Our target is a Culicoidea protein annotated for small GTPase mediated signal transduction.

Here is its sequence: MTEQQQQRKQLNVAELVENEKNKTNVNCTHCGSLMLKPGSADYVESEFNLPEPYKKKHPAPASSPAEFACEKLTHFWVVNDMFTFENIGFSNTVDQTKYLICADCEIGPVGYHDLQTKRCYVALQRVKHVDA

And here is the minibinder we start from: GVSDERLYRLMARIEKVTEGKMSKRMYFNVYNMLYYKLENGLLPYKDLEALSDEEIYQLYLSLYAEIMAR

Computed backbone of the complex, before any changes:
Amino acid sequence: MTEQQQQRKQLNVAELVENEKNKTNVNCTHCGSLMLKPGSADYVESEFNLPEPYKKKHPAPASSPAEFACEKLTHFWVVNDMFTFENIGFSNTVDQTKYLICADCEIGPVGYHDLQTKRCYVALQRVKHVDA
Amino acid sequence: GVSDERLYRLMARIEKVTEGKMSKRMYFNVYNMLYYKLENGLLPYKDLEALSDEEIYQLYLSLYAEIMAR
Repeated sequence: MTEQQQQRKQLNVAELVENEKNKTNVNCTHCGSLMLKPGSADYVESEFNLPEPYKKKHPAPASSPAEFACEKLTHFWVVNDMFTFENIGFSNTVDQTKYLICADCEIGPVGYHDLQTKRCYVALQRVKHVDA
Repeated sequence: GVSDERLYRLMARIEKVTEGKMSKRMYFNVYNMLYYKLENGLLPYKDLEALSDEEIYQLYLSLYAEIMAR
């Protein structure tokens, strides 16, 4: 028995990455819609505090952005051209960032778009990886 | 860059001229293409706020054509 094994729900990044790119399809966790085809995004490790996903489709109105809880995430698929996505939506801008959502069901955030670099970052923990 | 308010005003006008018939996915595709074109100065209009509803509809058809061509 190990407490470390019981405490970890690890991403198996090595099984998801081939030649520094996504090996599998990347799909929405809620509706299953395809977001990225295999080989279309680069794997990077970078730190970002991403707002926690909405628990319901009709979240209560927030009175300010500071009221959203965030999760620090470090594993991302990077997309340099937004038209690489089969399916993506953009949210309102917060501090030089737009958040990414599924365009079919609006669940998210699944990642973020940096307005300065124009790169899109999809969090590995916020999507489903499905063999092609 | 392009303000959220400007994008949403333009999207609301597009929704009006398309009579609310855009699918959810098409709405986001149009939004994404508009965002890209505004950020990169690729729209040929000097004053988007002055466009008539007919001109907004023609803008939509242009965006739709590009979306379908990708």

All the structures and binding effects that follow come from computation, not from measurement.

We begin with F28I, in the binder's second helix, which is predicted to be deleterious relative to the template, meaning the best design so far. F28 lies against G89, I101, A103 and E106, all in loops of the target. The variant cannot be placed on the target reliably, so we can only infer that a shorter, branched side chain covers this patch less well than a flat ring. The starting design stays as the template.

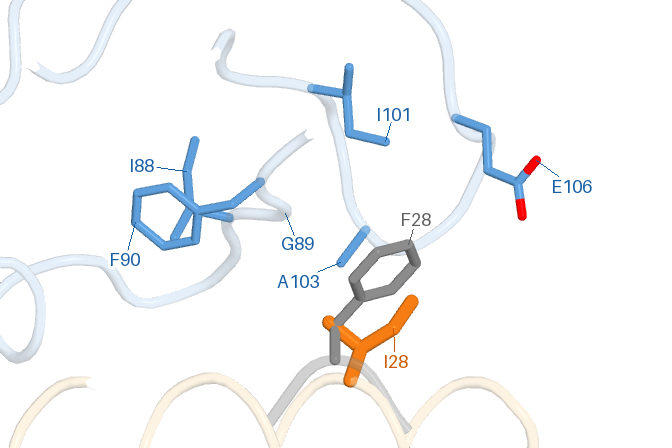
F28I, with the old side chain in gray, the new one in orange, and target residues including G89, I101, A103 and E106 in blue. Here and below, any dashes link polar atoms that lie close in one sampled model; the discussion ignores those that don't recur across predictions.

Over in the first helix, we try D4L, and computed binding goes down. The aspartate rests on target N92 and T93, hydrogen-bonds to the backbone and side chain of T93, and forms a salt bridge with target K98. We have no trustworthy structure with leucine, but a hydrocarbon side chain can supply none of those polar bonds, which probably explains the loss.

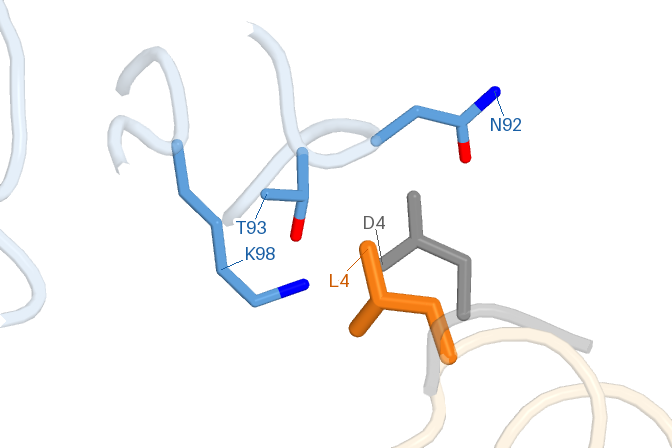
D4L, overlaid on the template's pose, beside target N92, T93 and K98.

Back at binder position 28, F28M is predicted to diminish binding. Methionine is hydrophobic and flexible, so you might expect it to adapt to the surface around target G89, I101 and A103. Its placement is uncertain, however. Taken with isoleucine, the result suggests that greasiness alone is insufficient and that the shape of the ring matters.

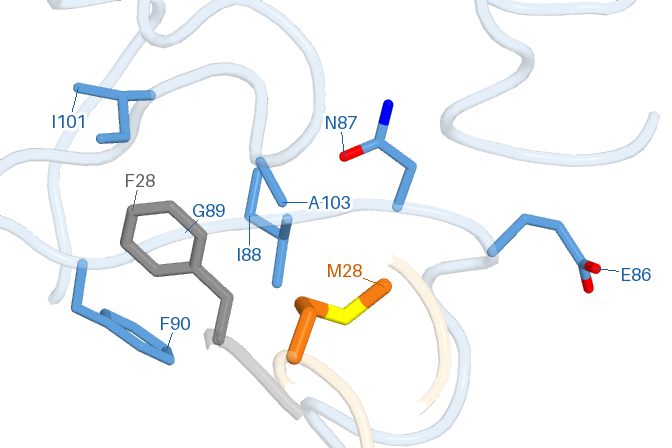
F28M near target residues E86 through F90, I101 and A103.

With N32T, one turn along the second helix, predicted binding is reduced. N32 nestles against target M82 and F90 while hydrogen-bonding to the backbone of target I88. The variant yields no dependable complex. Threonine is polar too, but its hydroxyl sits closer to the helix and may not reach that backbone.

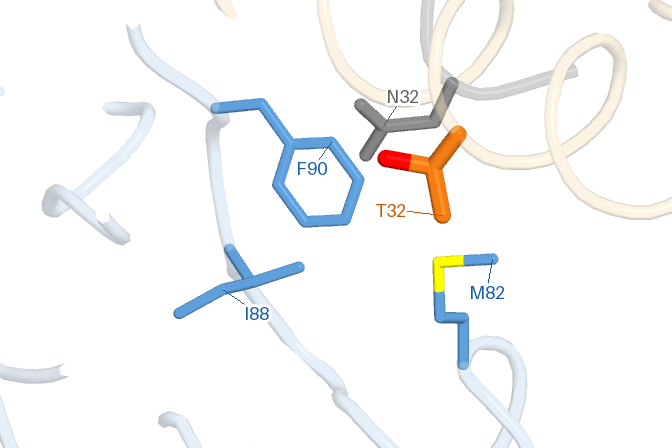
N32T with target M82, I88 and F90.

At the same position, N32G gives a predicted loss, again without a clear binding geometry. Glycine has no side chain to bond with target I88 or to fill the space beside M82 and F90. It also tends to loosen helices, so both the interface and the fold may suffer. We keep the asparagine.

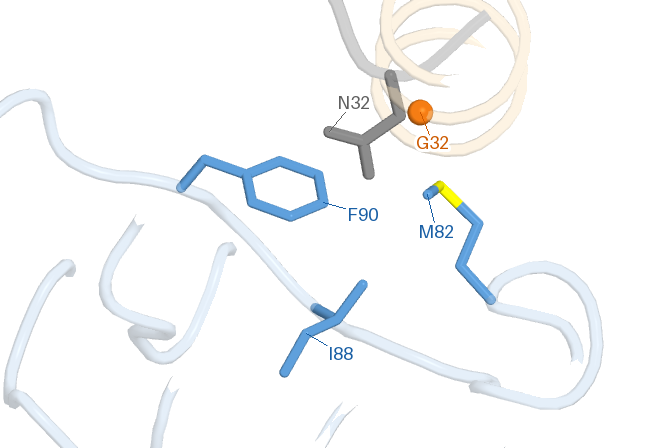
N32G facing target M82, I88 and F90.

Next door, M33F is predicted to be deleterious. The binder's methionine leans on F83, in a helix of the target, and pairing that ring with another seems chemically reasonable. Yet the variant has no well-defined position on the target, and the contacts do not tell us why.

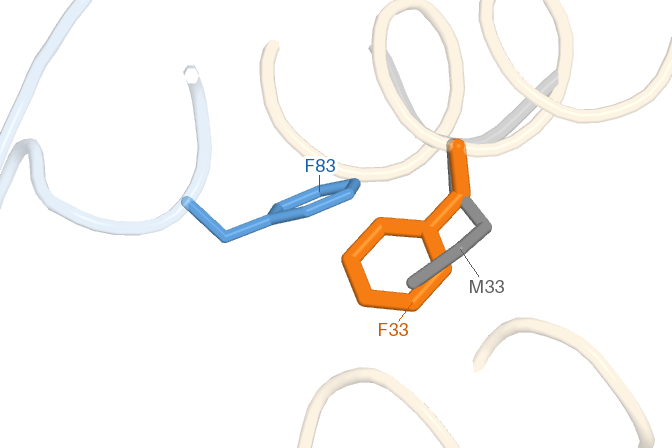
M33F, superimposed on the template's pose, next to target F83.

Now consider F28Y: computed binding goes up sharply. Tyrosine keeps the ring's contacts with target G89, I101, A103 and E106, and adds a hydrogen bond to E106. Farther along the helix, binder E39 gains a salt bridge with target K118. The likely lesson is that this site rewards an aromatic ring whose polar tip can engage the acidic residue at its edge. This variant becomes the template.

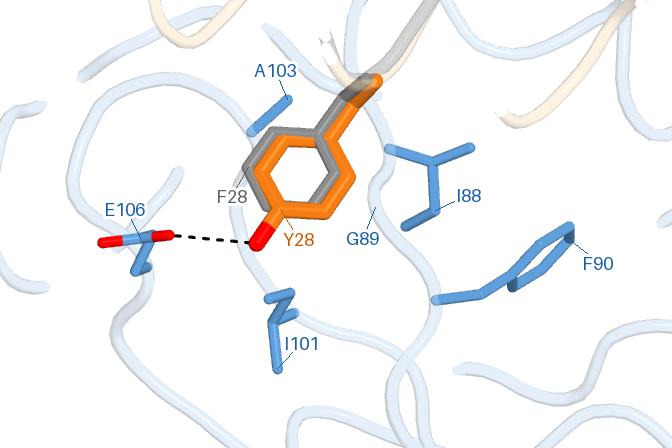
F28Y among target G89, F90, I101, A103 and E106.

On that background, K24T, also in the second helix, is predicted to boost binding. The lysine touches target E106 and forms a salt bridge with it, whereas threonine keeps the contact and gives up the bridge. That alone does not explain a gain. Perhaps a compact side chain suits a spot where E106 already has binder Y28 as a partner. We carry T24 forward.

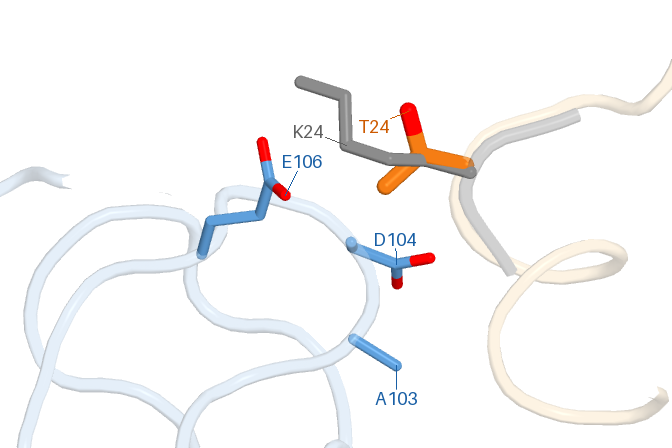
K24T alongside target A103, D104 and E106.

The next variant combines D4Y and Y35W, and predicted binding is greatly reduced. In the template, D4 makes its polar bonds to target T93 and K98, while Y35, in the second helix, sits against target M82, F90 and K98 and hydrogen-bonds to H113. Neither replacement can be located with confidence. Because the mutations arrive together, this variant alone cannot assign the blame, and the template stands.

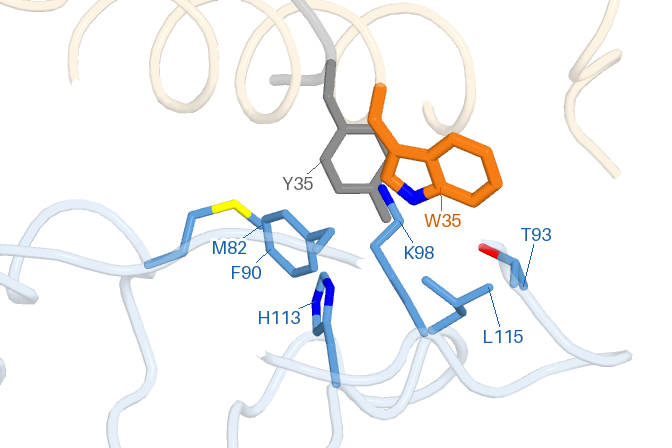
Y35W in the double variant, with target M82, F90, T93, K98, H113 and L115.

What about Y35W by itself? It is predicted to be beneficial. Tryptophan gives up the hydrogen bond to target H113, but it retains M82, F90 and K98 and now presses against H113 and L115 as well. Binder N32 also regains contact with target M82. The broader ring appears to fill this largely hydrophobic site more completely, and W35 joins the template. That points to D4Y as the probable source of trouble in the pair.

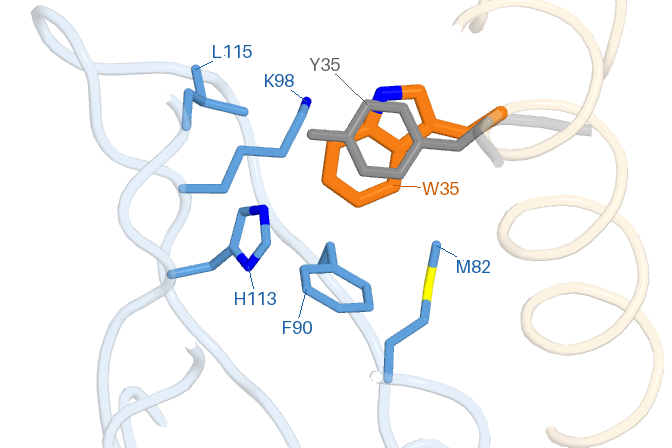
Y35W alone, surrounded by target M82, F90, K98, H113 and L115.

A turn farther on, E39P brings a large predicted loss. The glutamate's salt bridge with target K118 disappears, and proline makes no consistent contact in its place. Proline also lacks the backbone hydrogen that a helix relies on, so it may distort the second helix. We cannot separate those costs here, and E39 stays.

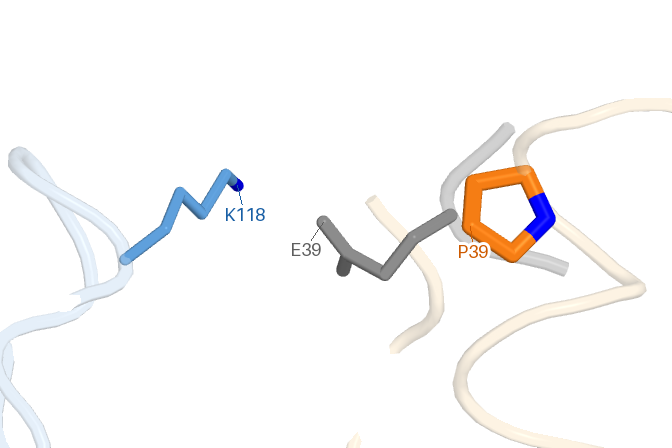
E39P opposite target K118.

We return to M33F on the current template, and predicted binding is essentially unchanged. Phenylalanine meets target F83 just as methionine does, while binder N32 loses its contact with target M82. Notice that the same mutation is unfavorable in the starting design, so its effect seems to depend on the surrounding sequence. In neither setting does the ring offer an advantage, and we retain M33.

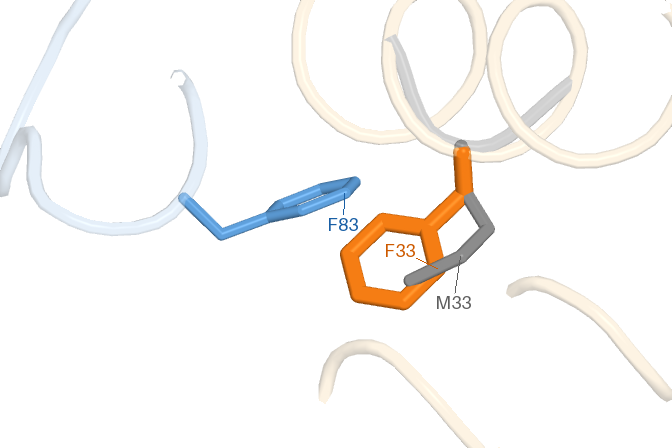
M33F with target F83.

In the first helix, Y8T is predicted to be neutral. The tyrosine lies against target P61 and N92 and hydrogen-bonds to the backbone and side chain of N92. Threonine only grazes N92. Since losing those interactions makes so little difference, they probably contribute less than their appearance suggests. The template keeps Y8.

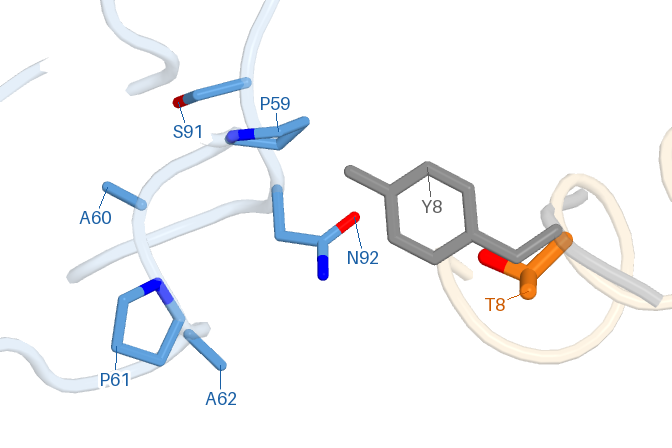
Y8T near target P59 through A62, S91 and N92.

With W35Q, computed binding goes down steeply. Where tryptophan spans target M82, F90, K98, H113 and L115, glutamine merely brushes M82. The rest of the interface shifts too: binder R25 and N29 gain hydrogen bonds to target N87, and binder Y28 reaches target F90, but binder D4 loses its packing against target N92 and T93 and its bond to the T93 backbone. The large ring may therefore both bury hydrophobic surface and hold the binder in register. We keep it.

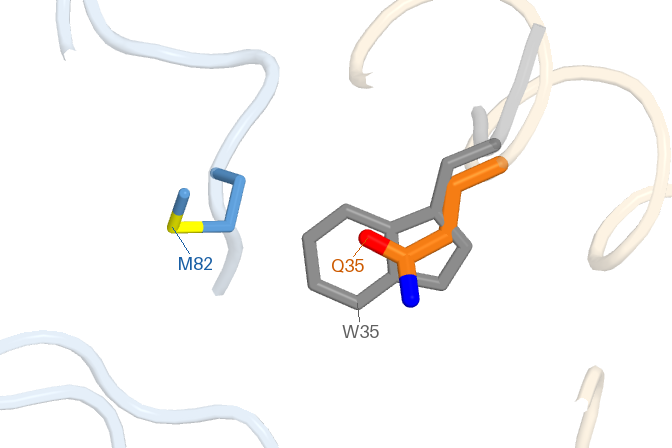
W35Q beside target M82, with the template binder overlaid on the variant's pose.

Now we pair Y8N with R70L, and predicted binding is improved. Asparagine keeps a hydrogen bond to target N92, though it gives up the tyrosine's packing and its bond to the target backbone. In the loop at the binder's C terminus, leucine takes over the arginine's contact with target F83. A small amide plausibly suits the polar site, and an uncharged hydrocarbon the aromatic one, but neither mutation is tested alone, so the credit belongs to the pair. Both enter the template.

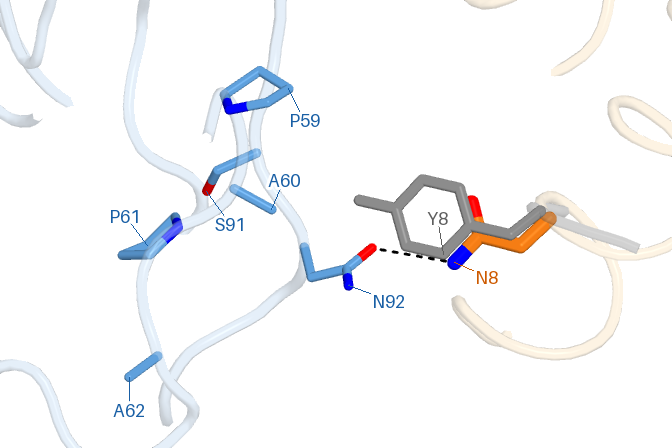
Y8N near target P59 through A62, S91 and N92.

Turning again to binder position 4, D4H is predicted to be strongly deleterious. In the template, the aspartate still bonds to target T93 and pairs with K98, and with histidine no reliable arrangement emerges. Histidine can form hydrogen bonds, but it is bulkier and lacks the negative charge, so polarity alone seems not to be enough.

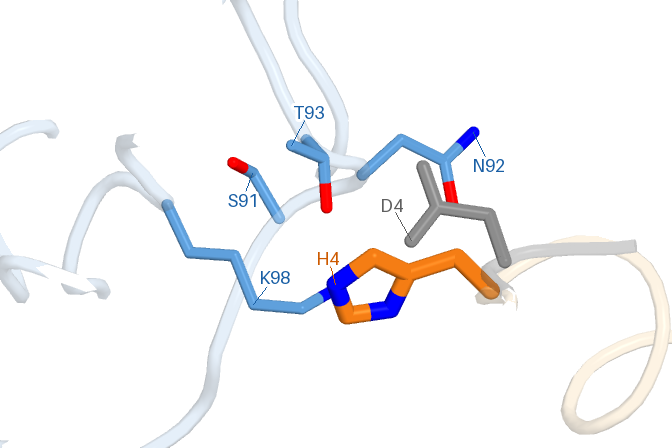
D4H, laid over the template's pose, with target S91, N92, T93 and K98.

And D4L, on this same template, is predicted to diminish binding severely. Once more the complex is poorly defined, and leucine has no way to replace the bonds to target T93 and K98. Apparently the gains elsewhere have not made this small acidic anchor dispensable, so D4 remains.

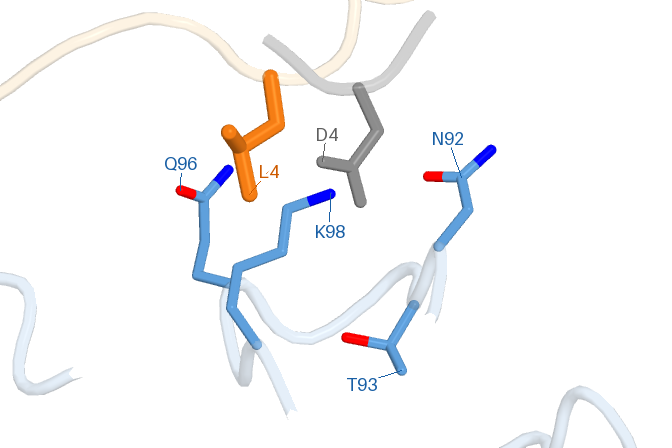
D4L with target N92, T93, Q96 and K98.

The best design overall therefore carries Y8N, K24T, F28Y, Y35W and R70L. Its predicted binding is greatly improved over the start, and its interface is modelled with confidence.

Here is its sequence: GVSDERLNRLMARIEKVTEGKMSTRMYYNVYNMLWYKLENGLLPYKDLEALSDEEIYQLYLSLYAEIMAL

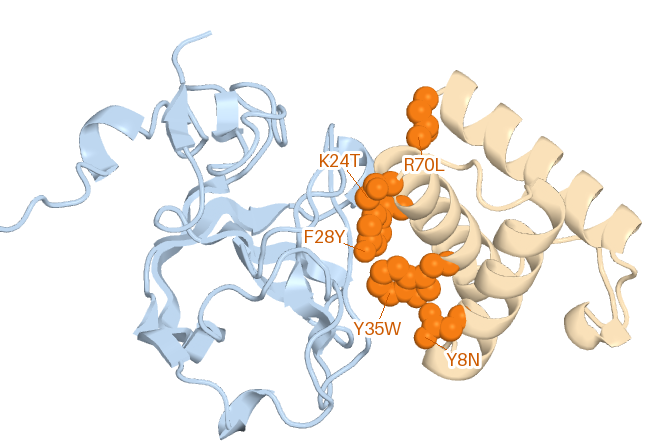
The whole final complex, with the target in pale blue, the binder in pale orange, and side chains that differ from the start as orange spheres.

So what does this target want from a binder? The predictions favor a helix that presents aromatic anchors: tyrosine at position 28, covering target G89, I101 and A103 while bonding to E106, and tryptophan at 35, spreading across target M82, F90, K98, H113 and L115. Between them they favor asparagine at 32, which reaches the backbone of target I88. Acidic residues flank this core, with binder D4 engaging target T93 and K98, and binder E39 pairing with target K118.

The edges look more forgiving. Threonine is preferred to lysine at binder position 24, methionine suffices at 33, and asparagine at 8 with leucine at 70 is favored as a combination. What the predictions advise against is trading the ring at 28 for an aliphatic chain, shortening the side chain at 32, putting a smaller polar residue such as glutamine at 35, introducing proline at 39, or replacing the aspartate at 4 with something bulkier and uncharged.